Biochemist: The surface this nanobody covers is made of several strands, a long loop and an adjoining helical stretch, on the Asp23/Gls24 family envelope stress response protein of Candidatus Hakubella thermalkaliphila.

The target is: MISIKNEYGEIRISEEAIADIASCTAMQCYGVVGLAGRTFPKGIPDFLKKSLKKGVLVSQREDDSYDLDLYVVIEYGTRLAEVARNLCEQVRYQVESMTGARVGHVEVHVQRLKMDK

The starting nanobody is: EVQLAESGGGLVEPGGSLRLSCAASGRTSNIVYMGWGRQAPGKQRELVATINRRGITKYVDSVKGRFTISRDNAKNTVYLQMNSLKPEDTAVYYCNAFWRAGATSFAQSWGQGTQVTVSS

The two are predicted to dock like this:
Amino acid sequence: MISIKNEYGEIRISEEAIADIASCTAMQCYGVVGLAGRTFPKGIPDFLKKSLKKGVLVSQREDDSYDLDLYVVIEYGTRLAEVARNLCEQVRYQVESMTGARVGHVEVHVQRLKMDK
Amino acid sequence: EVQLAESGGGLVEPGGSLRLSCAASGRTSNIVYMGWGRQAPGKQRELVATINRRGITKYVDSVKGRFTISRDNAKNTVYLQMNSLKPEDTAVYYCNAFWRAGATSFAQSWGQGTQVTVSS
């Protein structure tokens, strides 16, 4: 939870909002065609399932910085390393710009689609 | 598949300490986080502590300040240091791993369980 105070009051920014910004940003990045886990084990905590359906896991460190794990589907035939680098840069920028959160680590977990399956 | 082997349970007096160990094997590079759950008699299993690949930890309120989860990445092993144990901590403790099973699928593994009993 991030709290921003000013002369008019307090703004609270949830980890869900961070996840939504990261997810939306990722879907706008070149080469990203999808987000999400689709199959989950029974008994998974609801908050974790909701987060991974957005394709984003937000973890708050003890120093109040945030790590982001992105689970994305990348278009076959793209340059994966370049797509992943751009994705990390854009997500960090948007999350920090829109929320004031300090982002520690952004990790991209990539999948590819095969043409014949 | 991720396989887990745990140890370290036992009988202790209230206020005592125990340290549980869990070694992971198999597709350990796919692990998202590891953790410990517990199941008391007649209750459902609850996850009480987790640690991700980068060492970020989470705890349920009932164990915060008393339990510490840590990991040794070189050995694919996690530990649960349990201090100031109370009778209500009595349960079977299970090592847990949450891991990426496929391109869009996640799975979890549980260990065999180790009994922790806190009584005078």

Structural biologist: Every structure and outcome here is a model's prediction, untested by experiment. Numbering is sequential along each chain. Each step makes one or more swaps in the template, the best binder so far, and is compared with it.

Biochemist: After V32W, in CDR1, how well is this binder expected to bind?

Structural biologist: Probably far less well than before. The valine only brushes target L57 and Y71, and with tryptophan the complex cannot be modelled reliably. I infer that there is too little room for so large a ring.

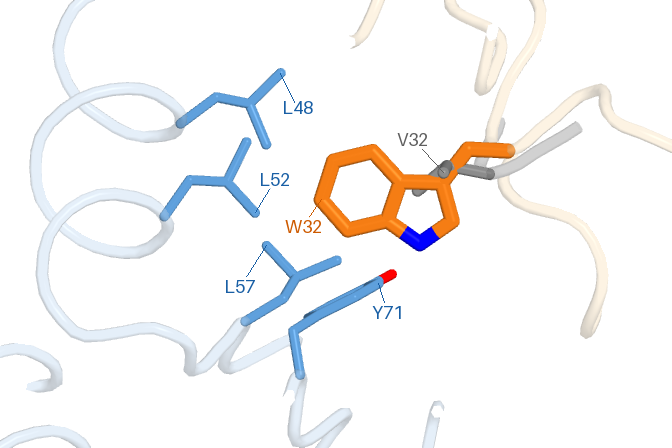
V32W near target L48, L52, L57 and Y71, with the old side chain gray, the new one orange and target residues blue. Each close-up shows one of several predicted models, with close polar atoms joined by dashes; the description keeps to bonds found in a majority of the models.

Biochemist: Does I56Q, in CDR2, show enhanced predicted affinity over the template?

Structural biologist: No, greatly diminished. The isoleucine lies against target S59, R61 and D67, while the glutamine variant finds no convincing placement. Those neighbors are polar, but their carbon atoms may offer a ledge better suited to a branched hydrocarbon than to a flexible amide.

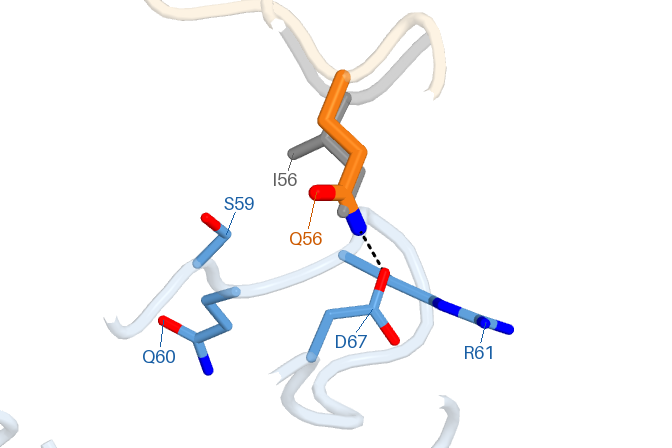
I56Q beside target S59, Q60, R61 and D67.

Biochemist: Would you keep F106Y, in CDR3, or drop it?

Structural biologist: Either way; predicted binding hardly shifts, so the template stays. Both rings rest against target F40 and L52, and both residues make a backbone hydrogen bond with target T39. Tyrosine loses the contact with target G37, and its hydroxyl brings no evident benefit.

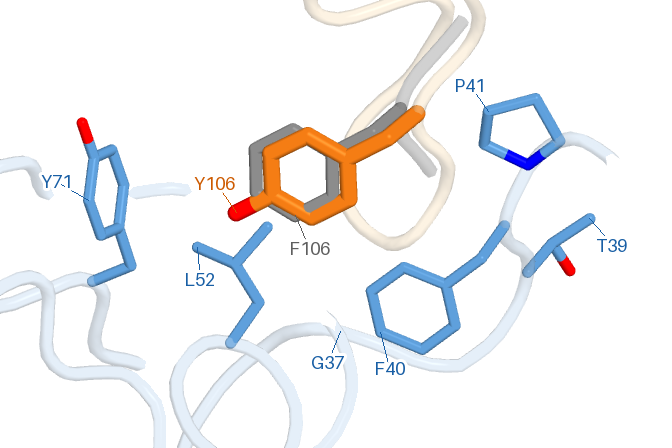
F106Y among target G37, T39, F40 and L52.

Biochemist: Tell me whether R54N, in CDR2, leaves predicted binding better or worse.

Structural biologist: Much worse. The arginine forms salt bridges with target D67, D69 and E107 and leans on target H105. With asparagine, no dependable complex emerges. A short, neutral side chain presumably cannot reach or compensate that acidic cluster.

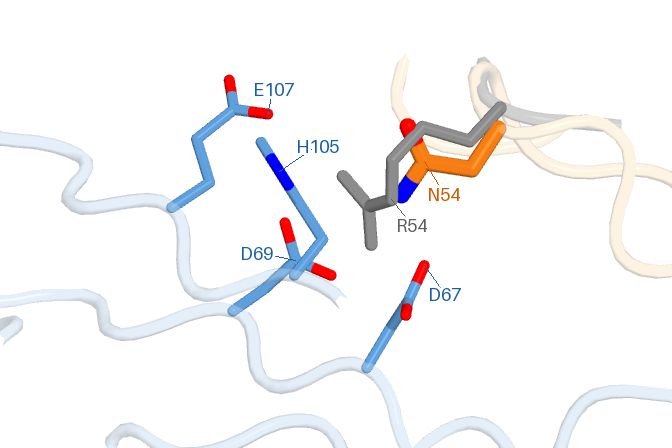
R54N, laid onto the earlier design's pose, with target D67, D69, H105 and E107.

Biochemist: What does the model expect of binding after K58R, also in CDR2?

Structural biologist: Probably better than before, and this becomes the template. The lysine only grazes target V58, whereas arginine settles against target F47, perhaps because its flat guanidinium suits an aromatic ring. Elsewhere, binder V32 gains contact with target Y71 and binder R100 hydrogen-bonds to the target backbone at V72 and H109, though binder F98 leaves target L48.

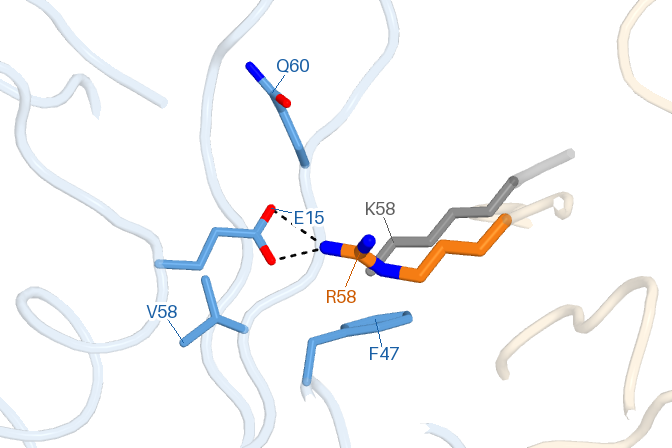
K58R near target E15, F47, V58 and Q60.

Biochemist: Is computed affinity enhanced by N52G, in the same loop?

Structural biologist: No, diminished. The asparagine lightly meets target S59; glycine has no lasting contact. Binder R58 and F98 gain contacts, but R100 loses its hydrogen bonds to the target backbone, and binder T104 loses one with target G37. Glycine may loosen CDR2 and shift how the whole binder sits.

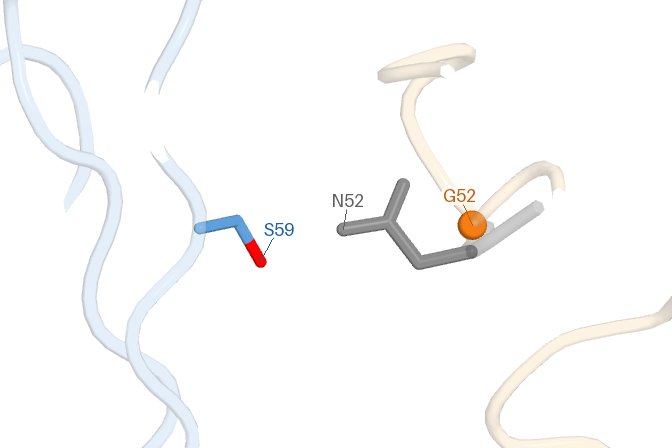
N52G beside target S59.

Biochemist: Keep or drop W99Y, in CDR3?

Structural biologist: Either way; modelled binding is about level, and the template is unchanged. Neither ring engages the target steadily, which may explain the tolerance. Binder R58 gains a hydrogen bond to the backbone of target V58, while the recently gained contacts of binder V32 and R100 disappear.

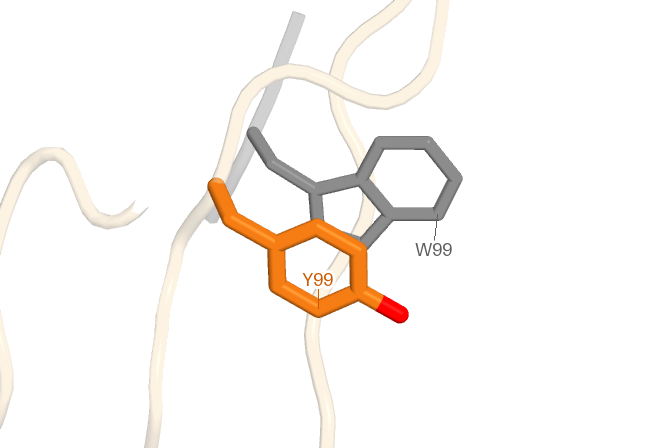
W99Y, with no target residue close enough to be drawn.

Biochemist: Does R100H, next door, come out better or worse in predicted binding?

Structural biologist: Worse. Arginine lies along target Y71 and Q111 and reaches the backbone of V72 and H109. Histidine retains only Q111, with a hydrogen bond to it. Binder V32, T104 and F106 each lose a contact too, so the cost may be spread across the neighboring interface.

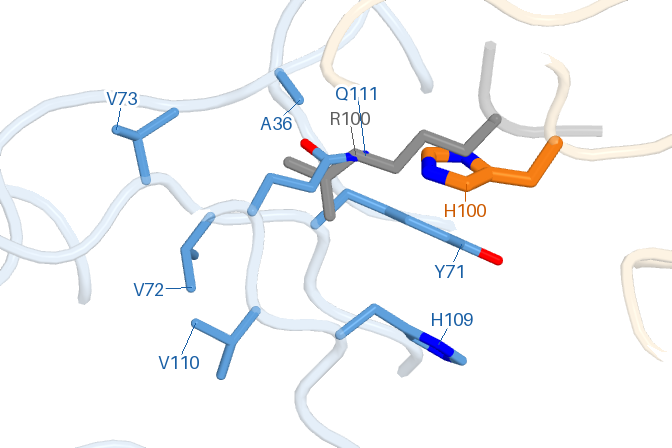
R100H with target Y71, V72, H109 and Q111.

Biochemist: How well should the binder bind after N52S/S105G/A107L, spanning CDR2 and CDR3?

Structural biologist: Probably far less well; the model cannot settle on a complex. In the template, binder S105 rests on target T39, while N52 and A107 skim target S59 and P41. Added flexibility or crowding could be responsible, but the swaps cannot be judged separately.

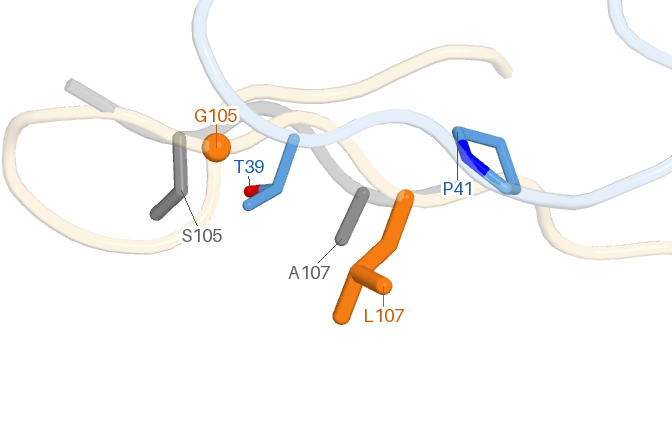
S105G and A107L near target T39 and P41.

Biochemist: Does R100L give enhanced predicted affinity?

Structural biologist: No, diminished. Leucine still meets target Y71 and Q111, but its side chain cannot make arginine's hydrogen bonds. Binder F98 regains target L48, while binder T104 draws away from target R38, and binder F106 from target A36 and Y71. Nonpolar contact alone seems insufficient here.

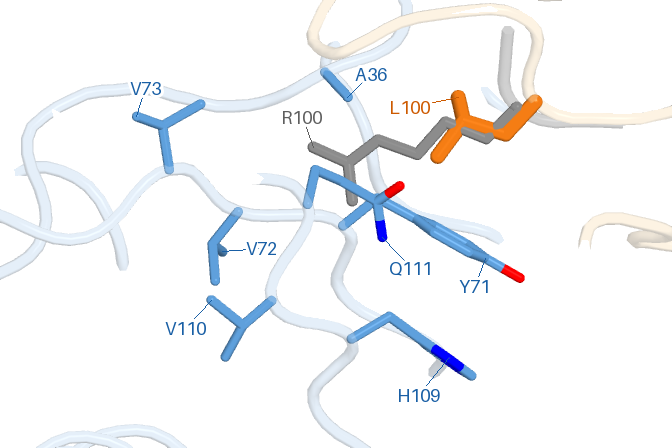
R100L with target Y71, V72, H109 and Q111.

Biochemist: Would you keep or drop F98L/W99Y/R100Q, all in CDR3?

Structural biologist: Keep it; predicted binding improves greatly, making this the new template. Leucine preserves phenylalanine's contacts with target P41 and L52 but gives up I44. Binder Y99 has no steady partner, and Q100 holds only target Q111. The thinner contacts don't explain the gain. Smaller side chains might let the loop seat more comfortably, but although W99Y alone was neutral, no single swap can take the credit.

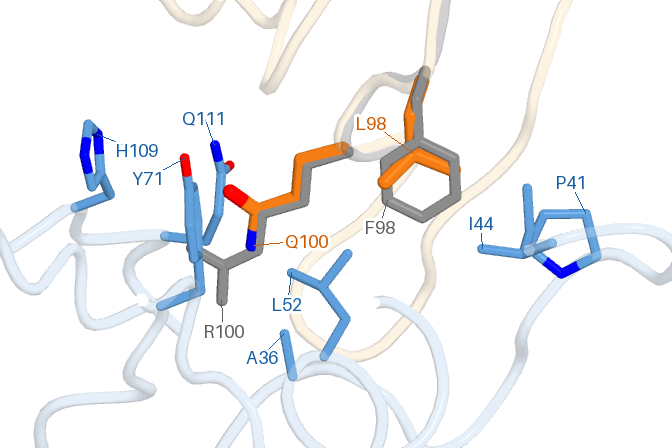
F98L and R100Q near target P41, I44, L52, Y71 and Q111.

Biochemist: Is binding predicted to be better or worse with S105H?

Structural biologist: Worse. Histidine keeps serine's contact with target T39 and adds a hydrogen bond to it, and binder R58 and L98 also gain contacts. However, binder T104 loses its backbone bond with target G37. The larger side chain may disturb the pairing between the two loops.

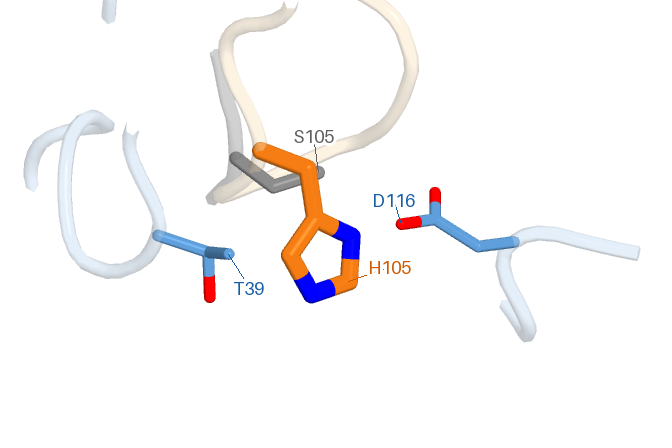
S105H near target T39 and D116.

Biochemist: And how does modelled binding look after A107K?

Structural biologist: Probably weaker than before. Lysine, like alanine, makes only glancing contact with target P41, and its charge finds no partner. Binder L98 picks up target I44, but the bond between binder T104 and target G37 goes again, suggesting a similar disturbance.

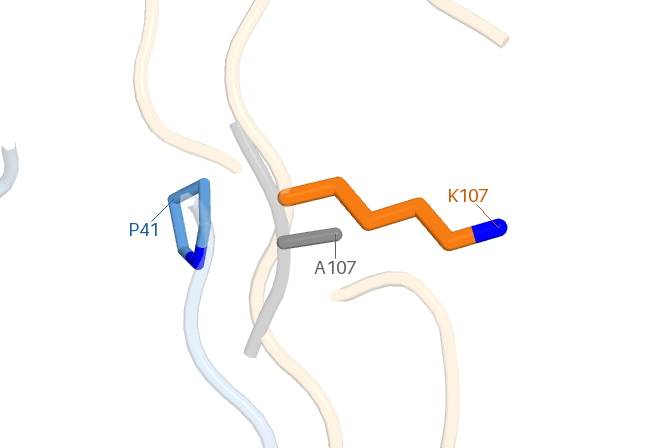
A107K beside target P41.

Biochemist: Does N52Y/R58N/S105L have enhanced computed affinity over the template?

Structural biologist: No, diminished. In this template, binder N52 hydrogen-bonds to target S59, and binder R58 pairs with target E15 as well as touching F47. Tyrosine trades S59 for target L48, N58 loses both partners, and L105 stays on target T39. Binder R53 gains a salt bridge with target D69, among other shifts, but binder R54 loses its bridge with target D67. The altered charge pairing may contribute, though no swap is isolated.

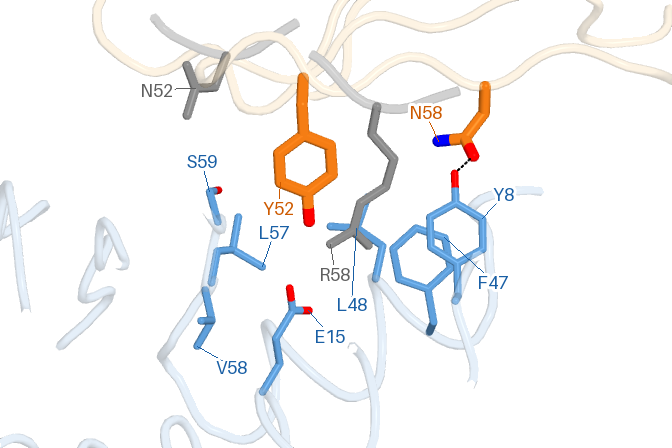
N52Y and R58N near target E15, F47, L48 and S59.

Biochemist: Is I56Y one to keep or drop?

Structural biologist: Drop it; predicted binding suffers badly. Tyrosine retains isoleucine's contacts with target S59, R61 and D67, even adding hydrogen bonds to R61 and D67. Yet binder R54 loses its salt bridge with D67, possibly through competition. Together with the glutamine result, this suggests the site prefers a compact, nonpolar side chain.

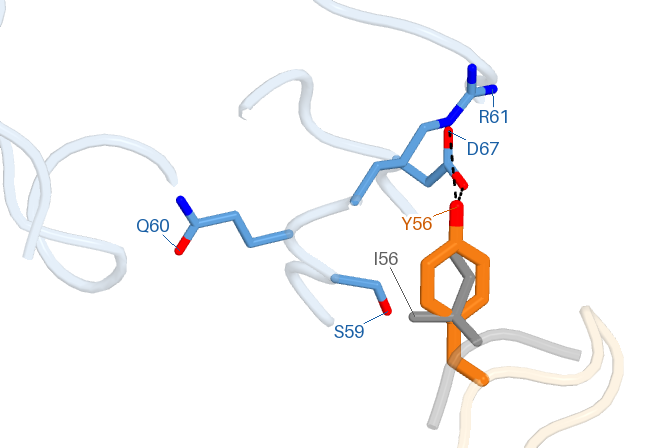
I56Y beside target S59, Q60, R61 and D67.

Biochemist: Tell me whether Q100Y leaves expected binding better or worse.

Structural biologist: Worse. Glutamine touches target Q111, and tyrosine extends that to A36 and Y71, so the contacts don't account for the decline. As with histidine and leucine earlier, a ring or a purely nonpolar group may suit this spot less than a flexible, polar side chain.

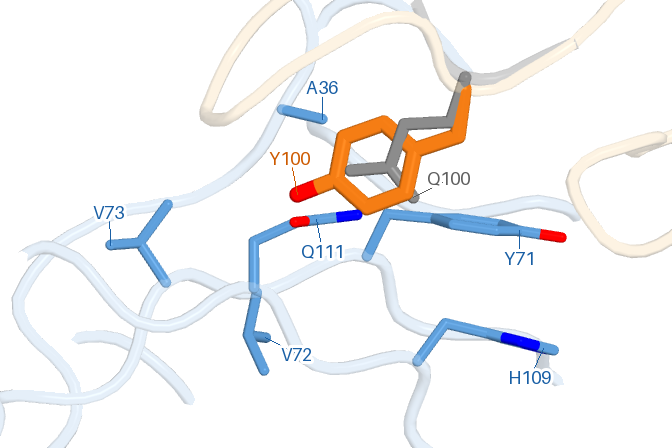
Q100Y with target A36, Y71 and Q111.

Biochemist: After V32I/R54K/T104A, one swap in each CDR, how well is it predicted to bind?

Structural biologist: Probably far less well, with no trustworthy bound arrangement. In the template, binder V32 meets target Y71, R54 bridges the acidic cluster despite the nearby positive charge of target R61, and T104 pairs with the target backbone at G37, R38 and T39. Lysine keeps the charge but lacks arginine's broad hydrogen-bonding head. That could matter, but so could either other swap.

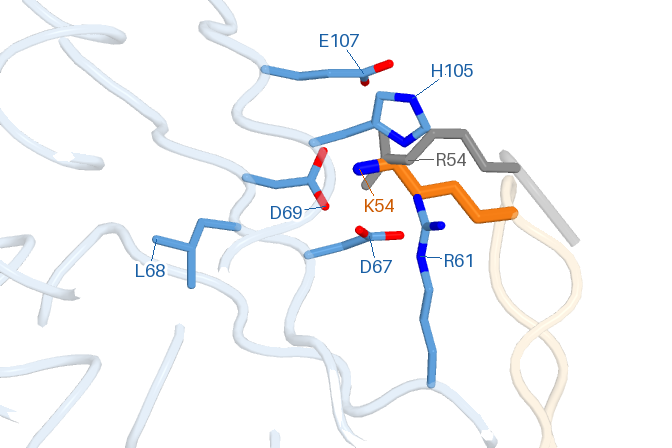
R54K with target R61, D67, D69, H105 and E107.

Biochemist: Does A103F/A107I/Q108L, in CDR3, enhance predicted affinity?

Structural biologist: No, it is greatly diminished. Binder A103 grazes target A36, V73 and Q111, whereas phenylalanine lies against target R112. Isoleucine, like A107, scarcely reaches target P41. L108 keeps glutamine's contact with P41 and adds target G43, but forfeits the hydrogen bond to the backbone of target K42. Binder L98 also trades target P41 for I44. The lost bond and added bulk are plausible causes that this step cannot separate.

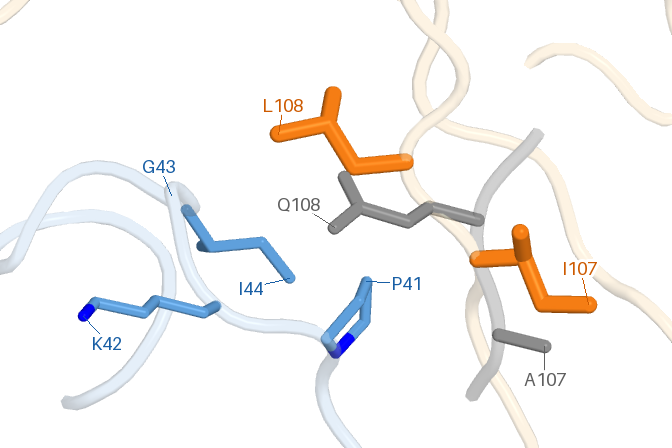
A107I and Q108L near target P41, K42, G43 and I44.

Biochemist: Which design is best overall?

Structural biologist: The one carrying K58R/F98L/W99Y/R100Q. It is predicted to bind far better than the start, with a confidently modelled interface.

Its sequence is: EVQLAESGGGLVEPGGSLRLSCAASGRTSNIVYMGWGRQAPGKQRELVATINRRGITRYVDSVKGRFTISRDNAKNTVYLQMNSLKPEDTAVYYCNALYQAGATSFAQSWGQGTQVTVSS

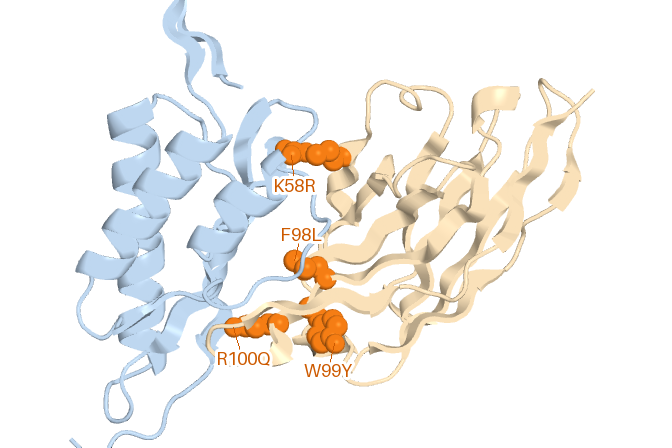
The whole final complex, with the target pale blue, the binder pale orange and side chains that differ from the start as orange spheres.

Biochemist: So what does this target want from a binder?

Structural biologist: On the target's strands, the predictions favor arginine at binder position 54 for the acidic D67, D69 and E107, with binder R53 also pairing with E107. They favor compact, nonpolar residues at binder 56 and 32, asparagine at 52 for target S59, and arginine at 58 for target F47 and E15.

Along the target's long loop, they favor backbone pairing through binder T104 and F106, an aromatic ring at 106 against target F40 and L52, and binder Q108 reaching the backbone of target K42. Binder L98, Y99 and Q100 are favored as a set, with leucine against target P41 and L52 and glutamine against target Q111.

They argue against enlarging binder 32, 105 or 107, putting glutamine or tyrosine at 56, removing the charge at 54, or placing histidine, leucine or tyrosine at 100. Extra contacts often come with weaker predicted binding here, so preserving the salt bridges and backbone pairing looks more useful than adding bulk.